Shaping a nanobody against a Streptomyces carrier domain

The starting design is a nanobody modelled against a carrier domain-containing protein from Streptomyces.

Target: MFNGAANEAFSDVDGISRVIGAEMGDILSRVPLTPDEDFAASGGDSLRAVDLINRLVDRWHPVEGDAAERLRAALVTAVFDQATPGHLAAVVVAESRPPAT

Starting nanobody: QVQLVESGGGLVQAGGSLRLSCAASGRTDSINAMGWFRQAPGKEREFVAVVDWPSGSTDYAHSVKGRFTISRDNAKNTVYLQMNSLKPEDTAVYYCAVLPTEGGRLRPGYWGQGTQVTVSS

Predicted complex (target, then binder):
Amino acid sequence: MFNGAANEAFSDVDGISRVIGAEMGDILSRVPLTPDEDFAASGGDSLRAVDLINRLVDRWHPVEGDAAERLRAALVTAVFDQATPGHLAAVVVAESRPPAT
Amino acid sequence: QVQLVESGGGLVQAGGSLRLSCAASGRTDSINAMGWFRQAPGKEREFVAVVDWPSGSTDYAHSVKGRFTISRDNAKNTVYLQMNSLKPEDTAVYYCAVLPTEGGRLRPGYWGQGTQVTVSS
């Protein structure tokens, strides 16, 4: 069975996706969204999208600064493009990586 | 279906100003948000400014705060971007996007075809 290290990288995104799906569900008063369920198609509006973005920024970049601003901007873009837990998780991972050394 | 008509792009010298417009037409009876995004050559598309349609609340990317102002005309379903104190790094294709509500729910957003803004030194 191949549940080794290669799945760990995939599991990190999956874990973040589950957190985001749960936040979306909480905002929409329903069960968590799956990685492919779109927040907008599931009854989200723009004010609820702002609430979601604020929660996610606070969770992964709670200190004000350039990293928090980059994540916020990327999440706004993602909501206009595809607001699924899977897509937003990929954005969070990309914006949470430390600078190359 | 929603259609976006963008205008106002062009060539301008650094320190100058431009005003972009984007009118939404078609099924626009419920707009949740409209915004401006930009993409420079070889870069990812990035957020510039957004207005929440019901409340009129606005937000901006840090790089444009104090220089750009988003505004709306509710009656015309039109969003504007006033760009002042332009810099060469503002050179990009600027896209309008609308986040409409269909049946009282958000739908994946609609994007315009973009308008070129070029800021020369």

Numbering runs sequentially along each chain, not by an antibody scheme. All structures and binding changes here are computed, and none has been checked by measurement.

The binder sits on a largely helical surface. Its F37, V50, A97, L99 and W111 gather around target F80, while its N32 and D52 hydrogen-bond to target S46. Every substitution is made in the binder and compared with the running best, initially this design.

Binder A33, in CDR1, grazes target S46 and F80. Does A to G at position 33 weaken or strengthen the grip? Prediction: it weakens it. No reliable pose emerges, perhaps because glycine makes the loop more flexible.

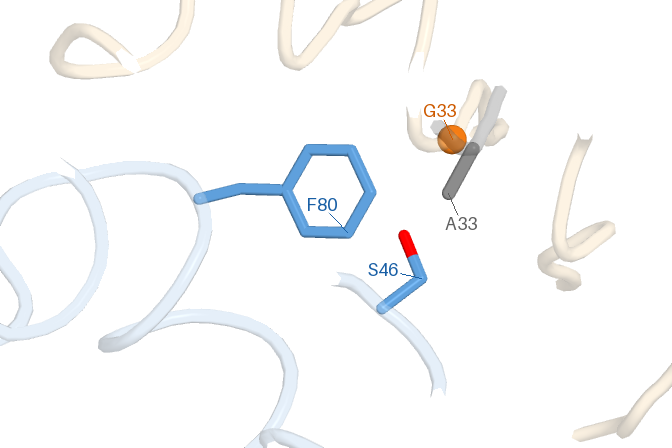
A to G at position 33 near target S46 and F80, with the old side chain gray, the new orange and target residues blue. Dashes in these pictures mark polar contacts in a single prediction; the discussion ignores those that don't recur across predictions.

Binder V50, in CDR2, rests against target F80. What does V to F at position 50 mean for binding? Prediction: enhanced binding. The ring keeps F80 and reaches target V50 and V76, probably filling a hydrophobic space that valine cannot span. This becomes the running best.

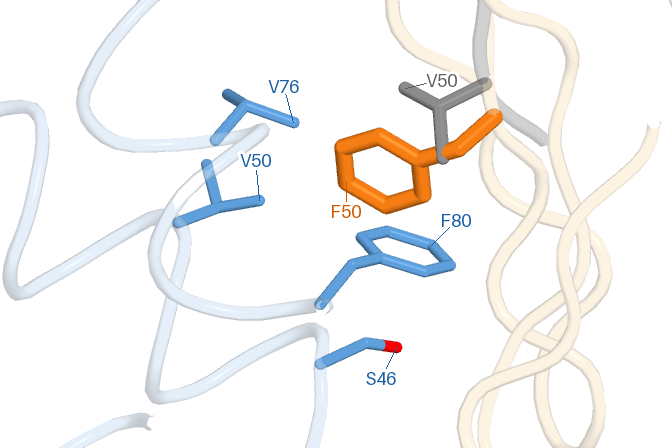
V to F at position 50, with target V50, V76 and F80.

Binder D52, in CDR2, hydrogen-bonds to target S46 and lies against L47. Could D to E at position 52 tighten the hold? Prediction: no, a looser hold. Glutamate loses that bond and binder F50 loses target V50, although binder N32 gains a bond to S46. The longer side chain seems to overshoot.

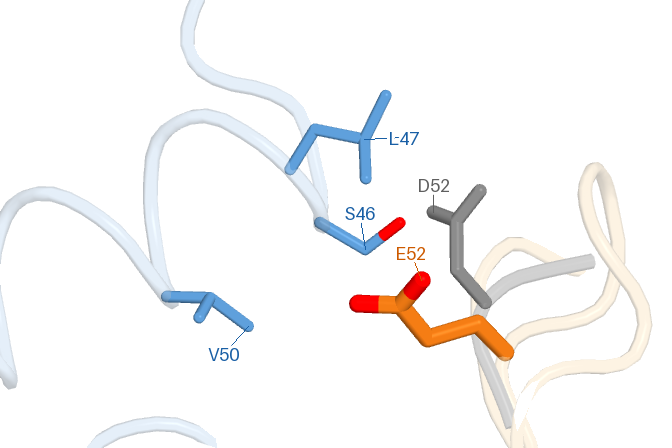
D to E at position 52, with target S46, L47 and V50.

Binder N32 touches target D45 and bonds to the S46 backbone; binder F50 covers target V50, V76 and F80. Is N to L at position 32, with F to E at position 50, deleterious? Prediction: yes, severely. The model finds no convincing pose. Losing a hydrogen bond or burying a charge could each be responsible.

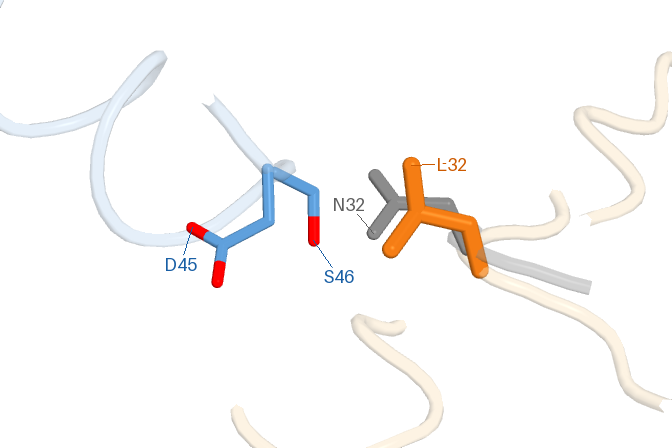
N to L at position 32, overlaid on the earlier pose, with target D45 and S46.

Binder D59 forms a salt bridge with target R72, and binder A97 contacts F80. Does D to Y at position 59, with A to L at position 97, weaken or strengthen the grip? Prediction: it weakens it greatly. The placement becomes uncertain, possibly through the lost charge pair or crowding at F80.

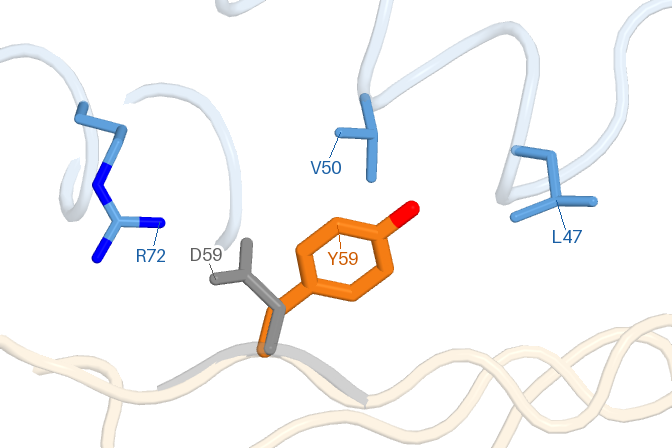
D to Y at position 59, overlaid on the earlier pose, with target L47, V50 and R72.

Binder S55 brushes target L47, and L106, in CDR3, leans on target A40. What follows from S to T at position 55 with L to P at position 106? Prediction: greatly enhanced binding. T55 only skims L47 and P106 only skims A41, so contacts do not explain the gain. Proline may stiffen the loop, but its effect is not isolated. Both enter the running best.

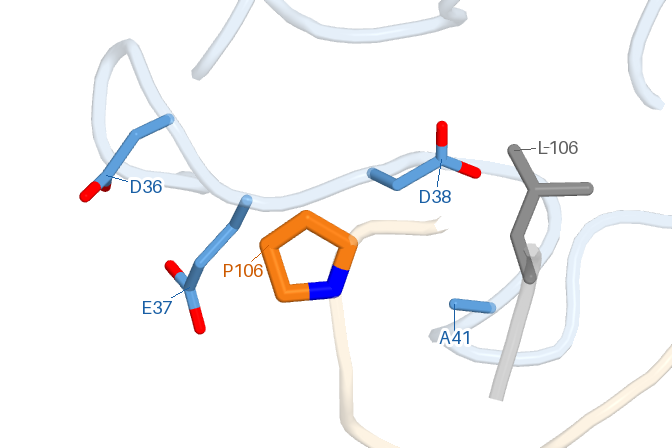
L to P at position 106, the old binder overlaid on the new pose, with target D38 and A41.

Binder F50 now touches target S46, V50, V76 and F80, while binder G109 shares a backbone hydrogen bond with D81. Could F to W at position 50, with G to K at position 109, tighten the hold? Prediction: no, a looser hold. Tryptophan keeps the same partners. Binder K109 and R107 gain salt bridges to target D81 and D38, but the backbone bond goes, as does binder W111's packing on D81. Exposed charge pairs may be poor compensation.

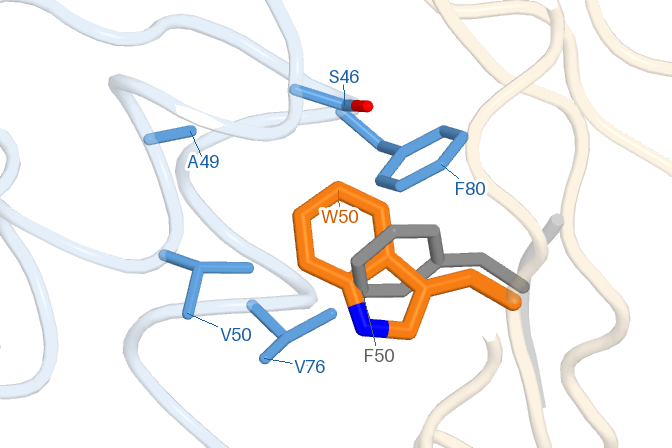
F to W at position 50, with target S46, V50, V76 and F80.

Binder P106 lightly touches target A41, and G109 bonds to the D81 backbone. Is P to A at position 106, with G to L at position 109, deleterious? Prediction: yes, strongly. No dependable pose results. Proline and glycine have unusual backbone preferences, so either replacement could reshape CDR3.

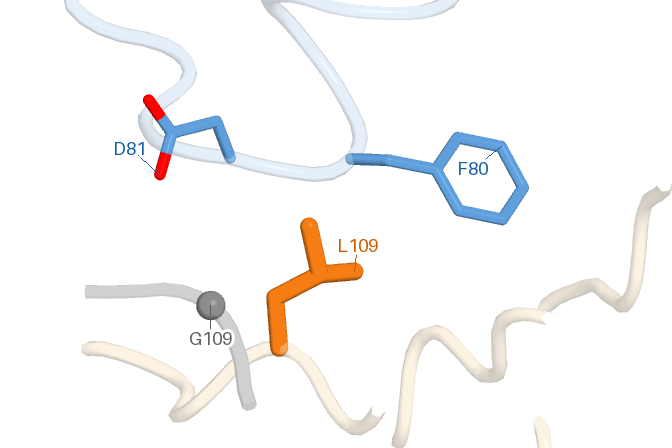
G to L at position 109, with target F80 and D81.

Binder A97 meets target F80, and P106 grazes A41. Does A to I at position 97, with P to N at position 106, weaken or strengthen the grip? Prediction: it weakens it sharply. The complex cannot be placed with confidence; crowding at F80 or a looser loop might be why.

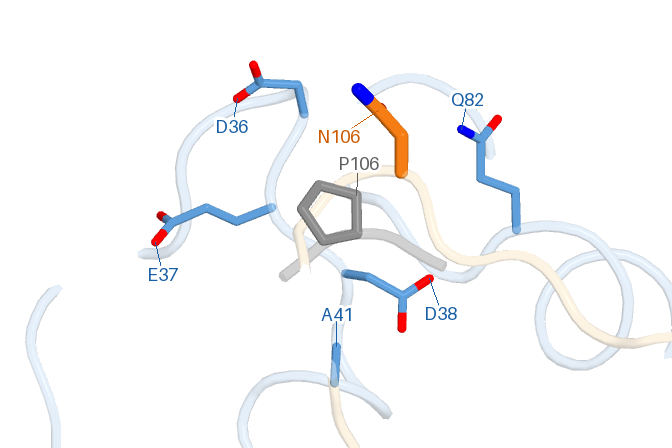
P to N at position 106, overlaid on the earlier pose, with target D38, A41 and Q82.

Binder G35 just reaches target F80, while L99 nestles against A40, S46, V79 and F80. How does G to Y at position 35, with L to Q at position 99, affect binding? Prediction: greatly reduced binding. Y35 meets V76 and F80, but Q99 hardly touches F80, and binder N32, F47 and F50 lose target D45, A73 and V76 respectively. Tyrosine may displace its neighbours, and polar glutamine may suit this patch poorly.

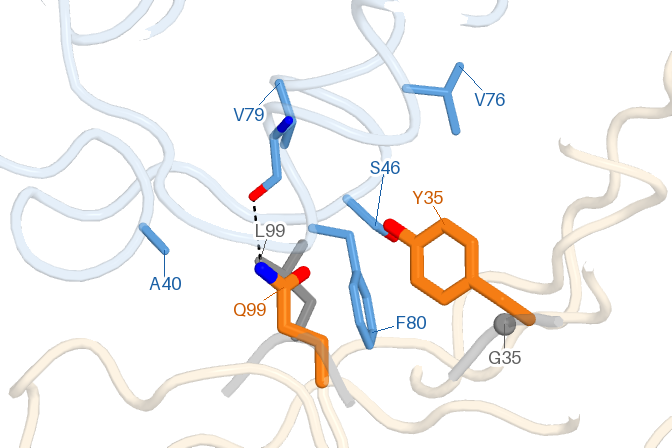
L to Q at position 99 and G to Y at position 35, with target V76, V79 and F80.

Binder L99 fills that same patch, and P108 brushes target D81. Could L to F at position 99, with P to Y at position 108, tighten the hold? Prediction: no, a much looser hold. Without a trustworthy pose, the contacts cannot tell us which substitution matters.

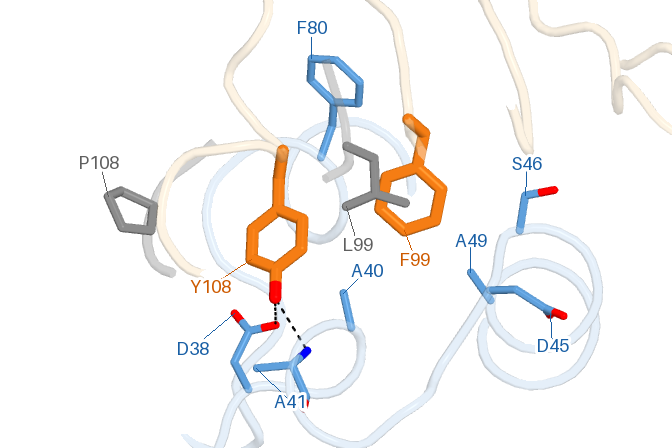
L to F at position 99 and P to Y at position 108, with target A40, S46 and F80.

Binder T55 skims target L47, and G109 bonds to the D81 backbone. Is T to R at position 55, with G to Q at position 109, deleterious? Prediction: yes. R55 settles against L47, but Q109 makes no lasting target contact. The missing backbone bond may outweigh the added packing.

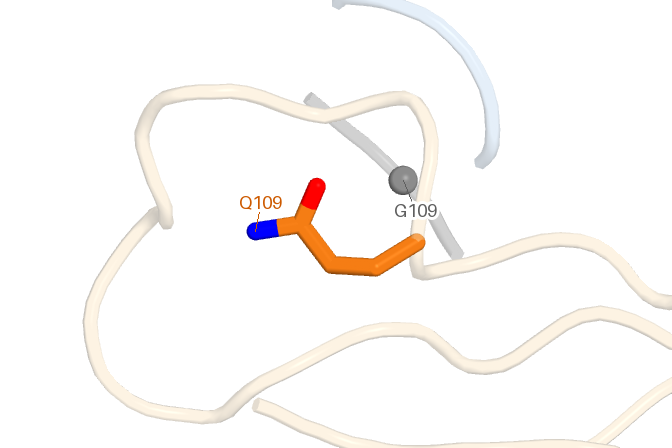
G to Q at position 109, the old binder overlaid on the new pose, with no target residue near enough to draw.

Binder N32 bonds to the backbone of target G44 and S46 and touches D45. Does N to R at position 32 weaken or strengthen the grip? Prediction: it weakens it greatly. Arginine keeps G44 and D45 but loses the S46 bond, suggesting that compact asparagine fits this backbone better.

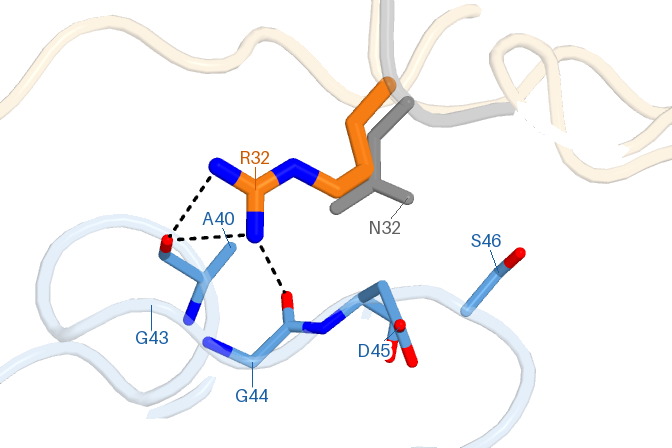
N to R at position 32, with target G44, D45 and S46.

Binder L99 contacts target A40, S46, V79 and F80, and P106 grazes A41. What follows from L to A at position 99 with P to L at position 106? Prediction: greatly reduced binding. No credible pose appears. Alanine probably leaves a cavity, and restoring leucine may relax the loop.

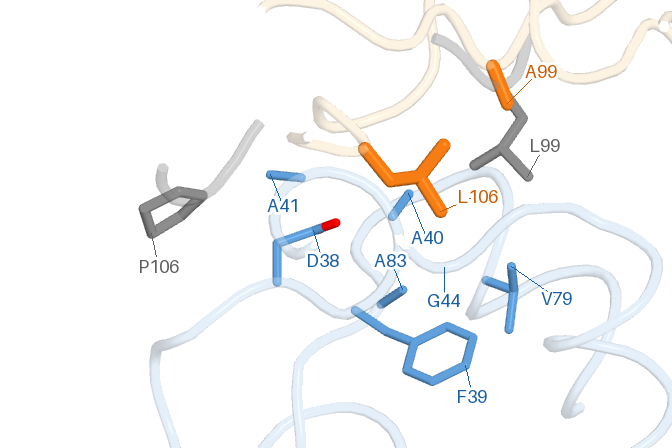
P to L at position 106 and L to A at position 99, overlaid on the earlier pose, with target A40, A41 and V79.

Binder F50 lies against target S46, V50, V76 and F80, and S57 brushes L47. Could F to R at position 50, with S to T at position 57, tighten the hold? Prediction: no, a far looser hold. The pose is unresolved. As with glutamate, a charge in this hydrophobic spot is a plausible cause.

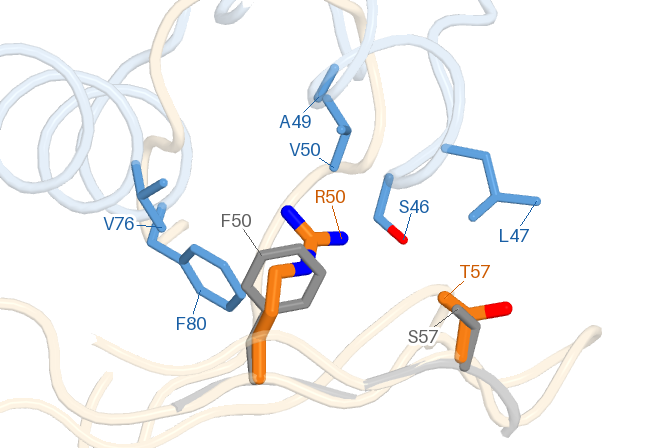
F to R at position 50 and S to T at position 57, overlaid on the earlier pose, with target L47, V50, V76 and F80.

Binder L99 touches target A40, S46, V79 and F80, while G104 has no regular partner. Is L to Y at position 99, with G to S at position 104, deleterious? Prediction: no, it is advantageous. Y99 keeps those partners, adds G44, D45 and A49, and hydrogen-bonds to the G44 backbone; S104 only brushes A41. A ring with a polar tip plausibly suits this site, though the pair is not separated. Both enter the running best.

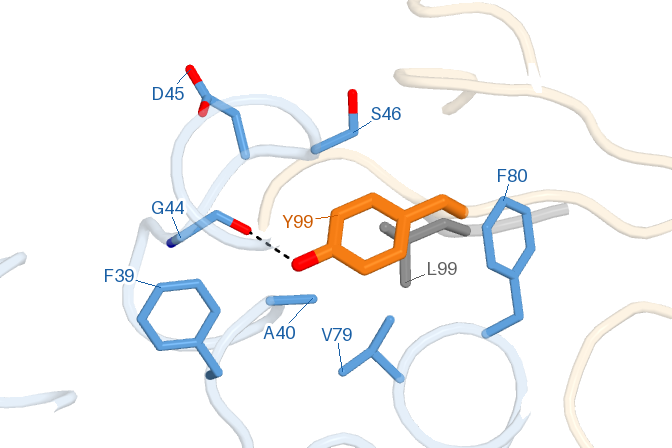
L to Y at position 99, with target A40, G44, S46, V79 and F80.

That design is the best overall, with a confidently modelled interface and predicted binding far better than the start. It carries F50, T55, Y99, S104 and P106.

Final nanobody: QVQLVESGGGLVQAGGSLRLSCAASGRTDSINAMGWFRQAPGKEREFVAFVDWPTGSTDYAHSVKGRFTISRDNAKNTVYLQMNSLKPEDTAVYYCAVYPTEGSRPRPGYWGQGTQVTVSS

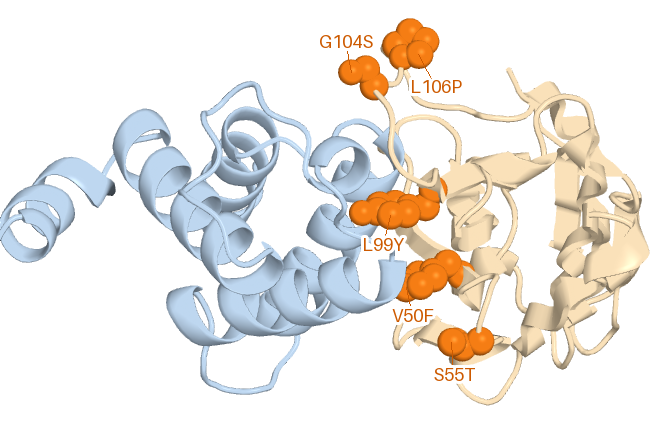
The final complex, target pale blue and binder pale orange, with side chains that differ from the start as orange spheres.

The predictions favor hydrophobic cover around target F80, V76 and V50, supplied by binder F37, F47, F50 and W111, with Y99 reaching across to the G44 backbone. At the edge they favor short polar side chains: binder N32 and D52 for target S46, and D59 opposite R72. In CDR3, they favor keeping P106 and G109, the latter bonded to target D81.

They disfavor glycine at binder position 33, arginine at 32 and glutamate at 52. On the less certain evidence of paired substitutions, they also disfavor charge at 50, bulk at 35 or 97, and alanine or glutamine at 99.